# Mutating a minibinder against an archaeal ribosomal-family protein

The target is a ribosomal protein eL8/eL30/eS12/Gadd45 domain-containing protein from a Candidatus Woesearchaeota archaeon, possibly just one domain of it.

Target sequence: MAKKKVSERAMQIRKLLVANKLVVGAERTVKALRNGKLSEIMVSATCADSTIERLDKYAKFSGVNVKKLRMPSDELGVVCKKPFAISVLGVLKGK

The site centres on a target loop running from K81 to S87, flanked by a helix bearing S73, D74, G77 and V78 and by a neighbouring stretch at V24 to A26.

Starting binder, 64 residues: MTIAERTAEVLRALANEDEDLYDIARELRREITRELPEDDDGDEEEYSPEVRLGFAVFLYVLEQ

Here is the predicted structure of the unmutated complex.
């Protein structure tokens, strides 16, 4: 495939990655959420409903928004420069 | 086909300016993804050399 232009969302994610503001993966994100470290959660377009429900359960208590991305998990992995597919990203609170 | 064999295929396609380069690279990416769990908790240093090299080659192709 030809090189594609990076979407605005993908650029935002890469900026957060460079700033060390991202938690990668469902288990790490749930842990960070329970510890009050997150400001936002993003899930891939292909994220399992059971995972989203688990996140929503804790996110509602913390007032943390869960946003569904248009990217499937394999593309989100590429955006984050990880060899695995990513279904969940957590955004760490600013200091 | 192993990740190493698919990586070699991508490198040959790069060298030959093969019109199928991106399709070949996509197959490499798919093989890497198949080997690793979604949302993997592993550190990059724990991946095999063929996974690490294969993914680096894939990312290089995307920048072309």

All structures and binding changes here are computed predictions, not observations. Each design is compared with the parent sequence, the best so far, which changes only where stated. Mutated residues belong to the binder, and their contact partners to the target.

## Design 1: L36N and E38A

In the binder's loop, L36 rests against P83 and F84, while E38 hydrogen-bonds to S73 and touches A85 and S87. What do asparagine and alanine do here?

Result: The design ranks far lower, with no reliable docking. Both mutations probably weaken nonpolar packing, but their effects cannot be separated.

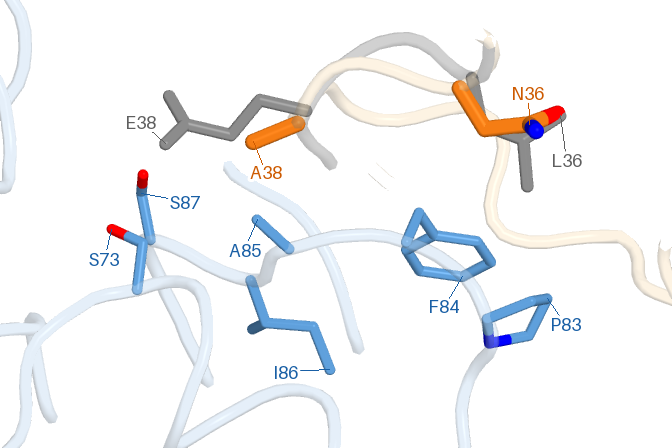
E38A and L36N near target S73 and P83 to S87, with old side chains gray, new ones orange and target residues blue. In every panel, a dashed line is a polar contact in that particular model; only those that persist from model to model count as bonds in the text.

## Design 2: D40G

Loop residue D40 lies against F84. What happens without its side chain?

Result: Binding is predicted to improve, and this becomes the parent sequence. G40 only grazes F84. Binder T33 gains a hydrogen bond to the P83 backbone and contact with A85, while binder R29, L36 and D41 lose some contacts. Glycine may let the loop resettle and spare the aromatic ring a charged neighbour.

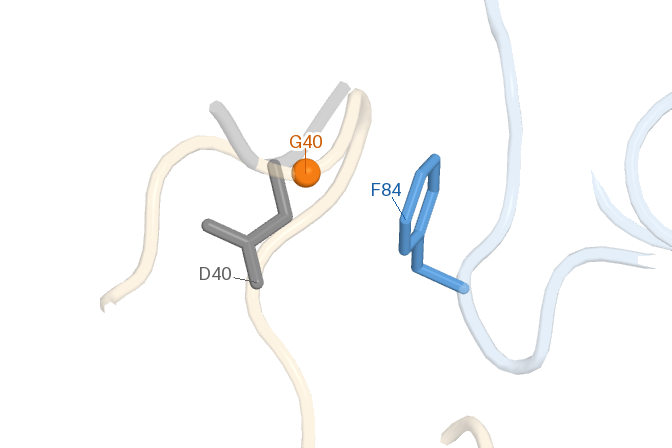
D40G beside target F84.

## Design 3: L36V and F55W

L36 now touches P83, and F55 in helix 3 covers K81, K82 and P83. How do a smaller aliphatic residue and a larger ring fare?

Result: A weaker binder is expected. V36 reaches P83 and F84, and W55 keeps the same partners, so the contacts do not explain the decline.

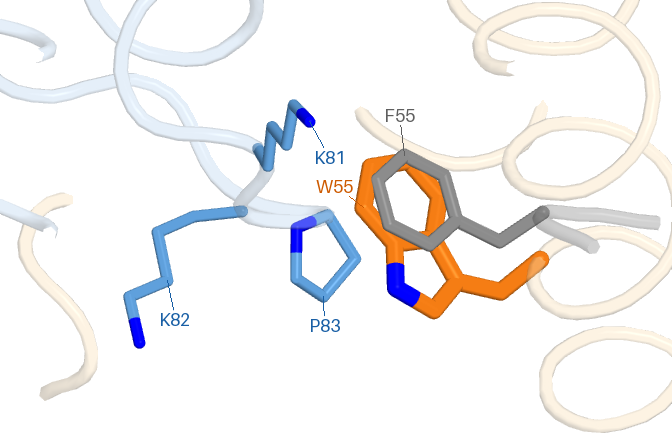
F55W beside target K81, K82 and P83.

## Design 4: R29N, L36P, G40D and F55Y

R29 in helix 2 touches V78 and P83 and hydrogen-bonds to the K82 backbone. L36 meets P83, G40 skims F84, and F55 covers K81 to P83. What follows from changing all four?

Result: The modelled interface deteriorates sharply, leaving no dependable arrangement. Asparagine lacks arginine's reach, proline restricts the loop, and G40D undoes an earlier gain; any could contribute.

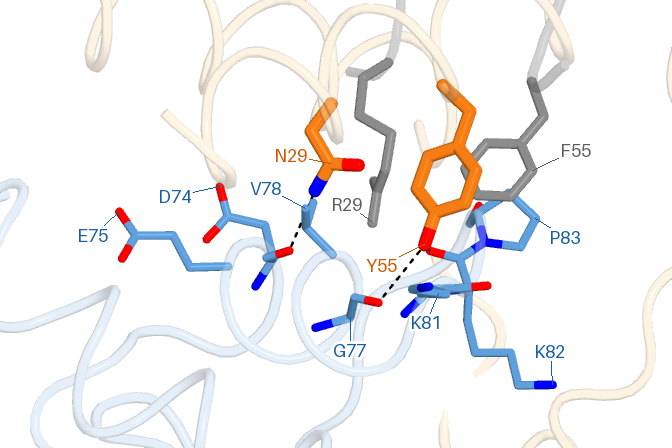
F55Y and R29N near target D74, V78 and K81 to P83.

## Design 5: T33F and L36V

T33 in helix 2 hydrogen-bonds to the P83 backbone and touches F84 and A85, while L36 contacts P83. What comes of phenylalanine and valine?

Result: Binding is predicted to improve greatly, and both mutations enter the parent sequence. F33 spans D74, G77, V78, P83, F84 and A85, and V36 meets P83 and F84. Binder Y47 gains F84, while binder R29 loses its bond to K82. The ring plausibly fills space between the target's helix and loop, where G77 leaves room, though neither mutation is tested alone.

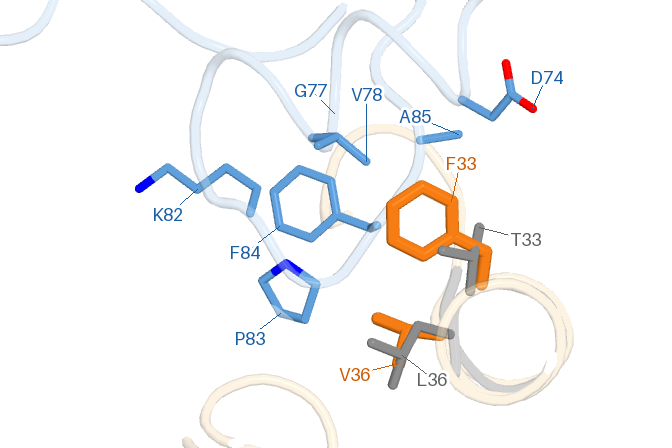
T33F and L36V against target D74, G77, V78 and P83 to A85.

## Design 6: I32T, D41V, Y47W and F55N

I32 in helix 2, Y47 in the loop and F55 all touch P83. Y47 also meets F84, and F55 meets K81 and K82. Loop residue D41 brushes target E27. How does this combination rank?

Result: It ranks far lower, and its placement is uncertain. Smaller, polar residues at 32 and 55 may strip the nonpolar cover from P83.

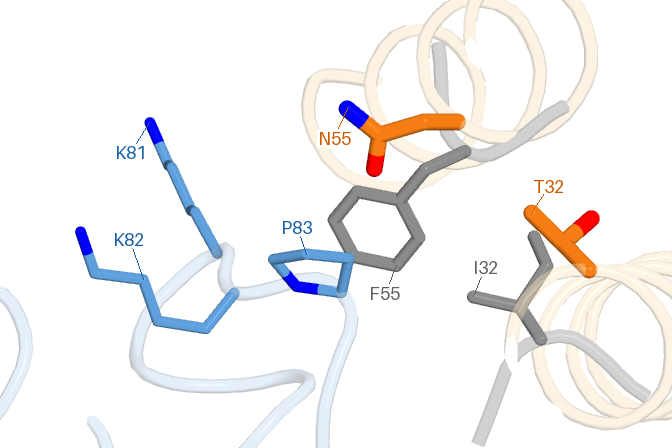
F55N and I32T near target K81, K82 and P83.

## Design 7: L62I

L62 in helix 3 makes only glancing contact with V78. Does its isomer change anything?

Result: Predicted binding is essentially unchanged, and the parent sequence keeps leucine. I62 is equally peripheral, which probably explains the indifference.

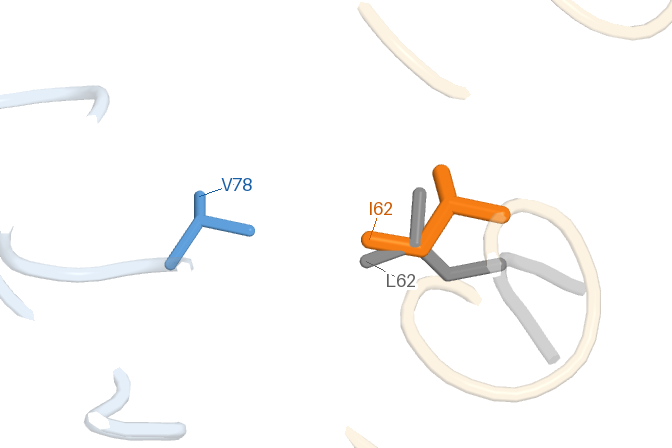
L62I near target V78.

## Design 8: V36L and E38A

V36 sits against P83 and F84, while E38 hydrogen-bonds to S73 and touches A85. What is the effect of lengthening one and shortening the other?

Result: This is expected to be a much weaker binder, with no trustworthy complex. Earlier designs dock with L36, so suspicion falls on alanine being too small at 38, although leucine might also crowd binder F33.

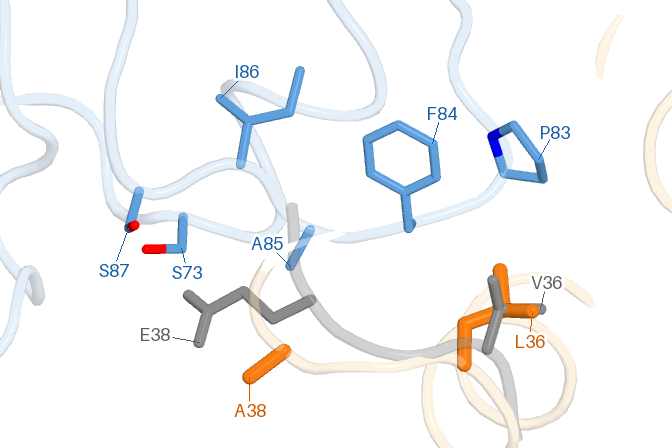
E38A and V36L laid onto the parent's pose, near target S73 and P83 to S87.

## Design 9: E27R

Binder E27 in helix 2 has no persistent target contact. Does reversing its charge matter?

Result: The mutation is predicted to impair binding severely. R27 has no lasting partner either, and binder Y47 loses F84, which hardly explains so large a drop. Added positive charge may suit this lysine-rich target poorly, or may disturb the binder itself.

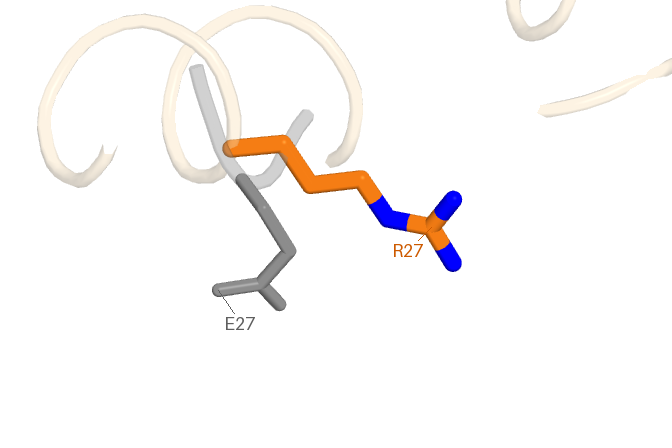
E27R, with no target residue close enough to draw.

## Design 10: E35T, E38L, E46D and F55W

E35 in helix 2 and E46 in the loop make no sustained target contact. E38 bonds to S73 and touches A85, and F55 covers K81 to P83. What do these four mutations do together?

Result: The modelled interface improves, and all four join the parent sequence. L38 gives up the hydrogen bond but lies along A85, I86 and S87. W55 keeps the same partners, and binder V36 loses P83. Leucine's nonpolar packing is a plausible source of the gain, but it is not isolated.

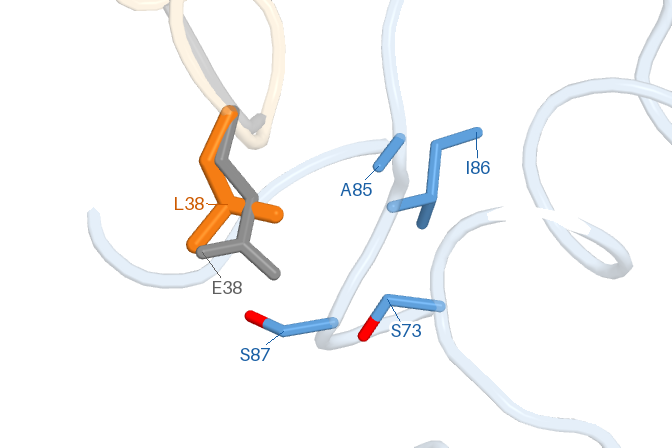
E38L near target S73, A85, I86 and S87.

## Design 11: R29Q, F33N, L38F and Y47W

R29 forms a salt bridge with D74 and touches V78. F33 spans the target's helix and loop, L38 lines A85 to S87, and Y47 meets P83. How do their replacements compare?

Result: The design ranks lower. Q29 keeps V78 but loses the salt bridge, and N33 only bonds to the P83 backbone and touches F84. F38 trades I86 for S73, W47 adds F84, and binder V36 regains P83. The losses at 29 and 33 probably outweigh these additions.

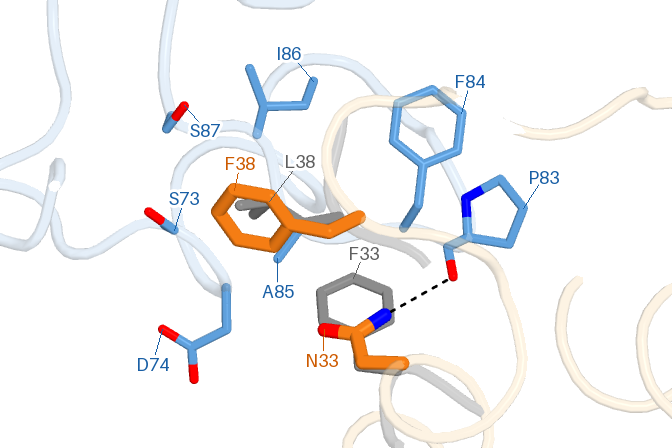
F33N and L38F near target S73, D74 and P83 to S87.

## Design 12: D39T, W55F, F58Y and L59A

Loop residue D39 touches G25 and hydrogen-bonds to the backbones of A26, A85 and S87 and to the S87 side chain. In helix 3, W55 covers K81 to P83, F58 meets V78, and L59 meets K81. What is predicted when all four change?

Result: Predicted binding is much weaker, and no convincing complex forms. Earlier parents carry F55, so disruption of D39's network or of the packing at 58 and 59 seems likelier.

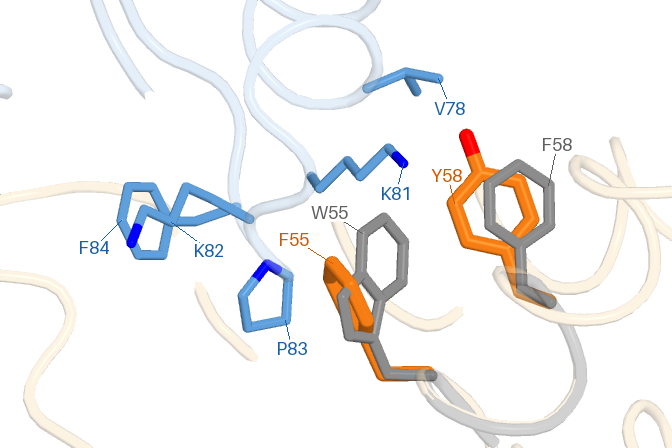
W55F and F58Y laid onto the parent's pose, near target V78 and K81 to F84.

## Design 13: F58M

F58 presses against V78. What does a flexible hydrophobic chain do in place of the ring?

Result: The modelled interface deteriorates markedly. M58 holds no steady contact, binder R29 loses D74 and V78, and binder F33 loses G77. Binder V36 gains P83 and binder D41 a hydrogen bond to target R28. The rigid ring may brace this whole side of the interface.

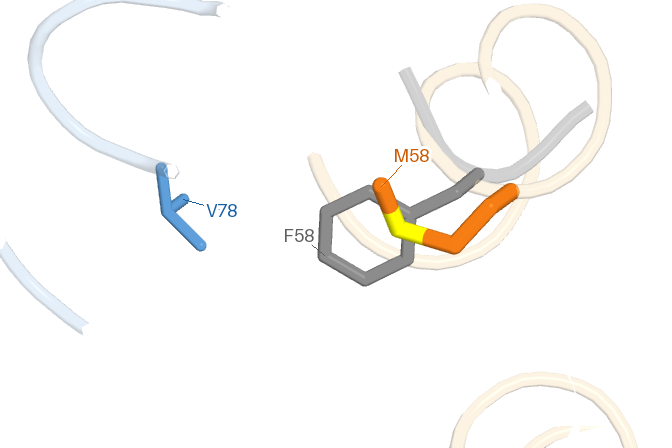
F58M near target V78.

## Design 14: L38F and D39L

L38 lines A85 to S87, and D39 hydrogen-bonds to A26, A85 and S87. How does a more hydrophobic pair behave?

Result: It ranks far lower and finds no reliable placement. Design 11 docks with F38, which points toward D39L: a leucine side chain cannot accept hydrogen bonds.

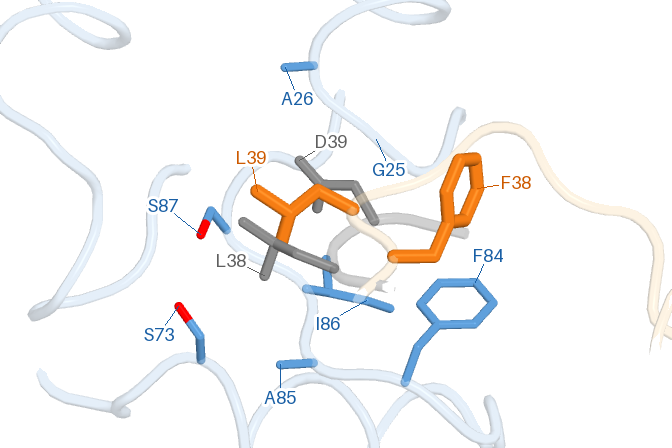
D39L and L38F near target G25, A26 and A85 to S87.

## Design 15: Y22F, F33W, L38H and E63A

Y22 in helix 2 has no regular target partner. F33 sits between the target's helix and loop, L38 lines A85 to S87, and E63 in helix 3 forms a salt bridge with K81. What does this set do?

Result: A far weaker binder is expected, with its position unresolved. Tryptophan may overfill the space at 33, histidine adds polarity, and alanine cannot pair with K81; no single cause is established.

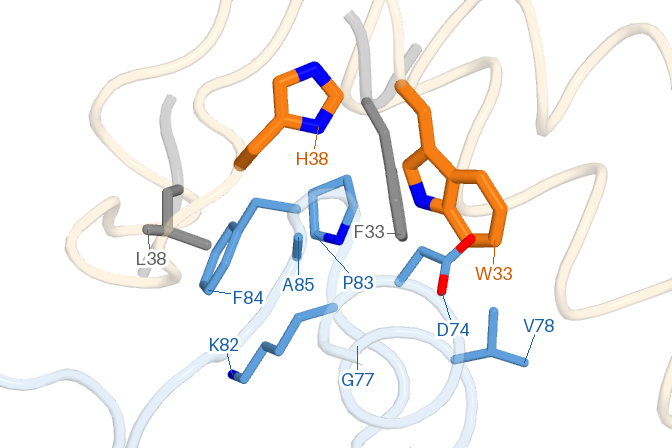
F33W and L38H near target D74, G77, V78 and P83 to A85.

## Design 16: I32P and Q64E

I32 rests on P83, while the terminal Q64 has no stable target contact. What do proline and glutamate bring?

Result: Together they are predicted to impair binding greatly, with no credible docking. Proline lacks a backbone NH and may distort helix 2, making it the likelier cause.

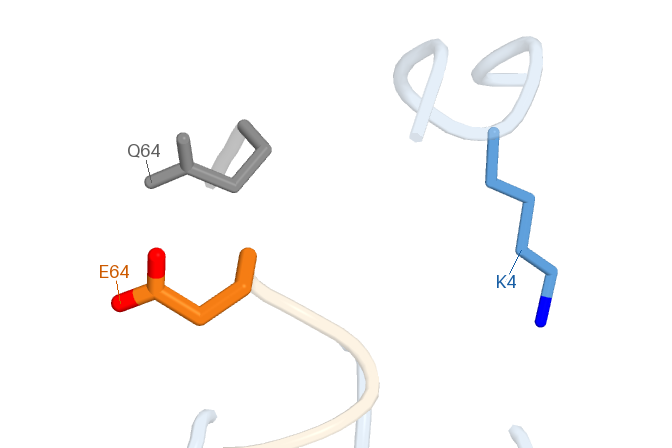
Q64E near target K4.

## Design 17: I32M, L38F, D39S and V61A

I32 meets P83, L38 lines A85 to S87, and D39 bonds to A26, A85 and S87. V61 in helix 3 has no consistent target contact. Where does this design rank?

Result: It ranks far lower, without a well-defined complex. Serine is polar but may be too short to reproduce aspartate's bonds, though the other mutations could contribute.

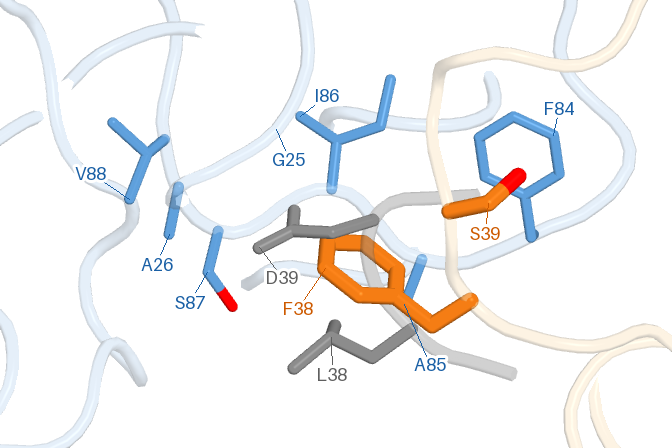
D39S and L38F near target G25, A26 and F84 to V88.

## Design 18: L59Y

L59 lies against K81. What does a tyrosine do here?

Result: The mutation is predicted to impair binding. Y59 keeps K81, touches V78 and hydrogen-bonds to its backbone, so the contacts alone do not explain the loss. The bulkier ring may fit awkwardly.

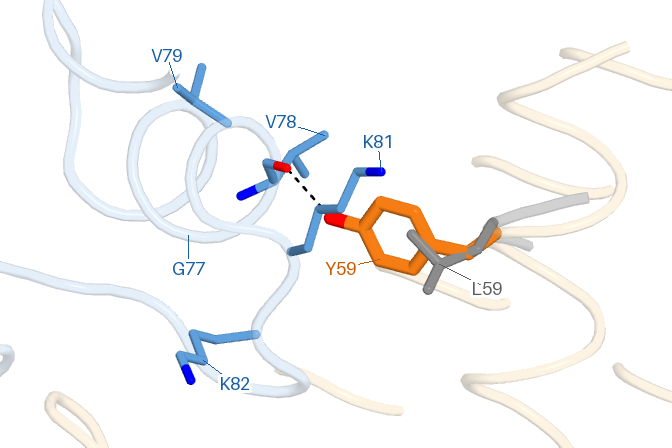
L59Y near target G77, V78 and K81.

## What this target wants from a binder

The best overall is design 10, carrying T33F, E35T, L36V, E38L, D40G, E46D and F55W. It ranks far above the start and has a confidently predicted interface.

Final sequence: MTIAERTAEVLRALANEDEDLYDIARELRREIFRTVPLDGDGDEEDYSPEVRLGWAVFLYVLEQ

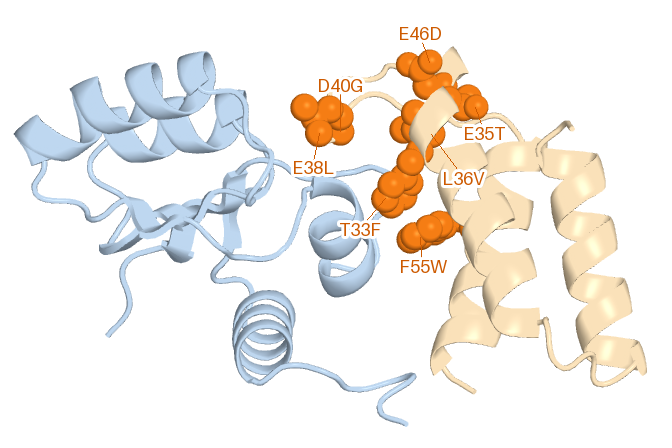
The final complex, with the target pale blue, the binder pale orange and side chains that differ from the start as orange spheres.

The predictions favor a largely nonpolar centre. Binder F33 bridges the target's helix and loop, while binder I32, V36, Y47 and an aromatic residue at 55 cover target P83 and F84. Binder L38 follows target A85 to S87, and binder F58 and L59 meet target V78 and K81. Single mutations support phenylalanine over methionine at 58, leucine over tyrosine at 59, and glycine over aspartate at 40.

Around that centre, the predictions favor matched polar groups: binder D39 bonding to target A26, A85 and S87, binder R29 pairing with target D74, and binder E63 with target K81.

They disfavor arginine at binder position 27, despite its lack of steady contact. On the less certain evidence of combined mutations, they also advise against replacing D39, shrinking 38 to alanine, putting proline in helix 2, or placing small polar side chains at 32, 33 and 55.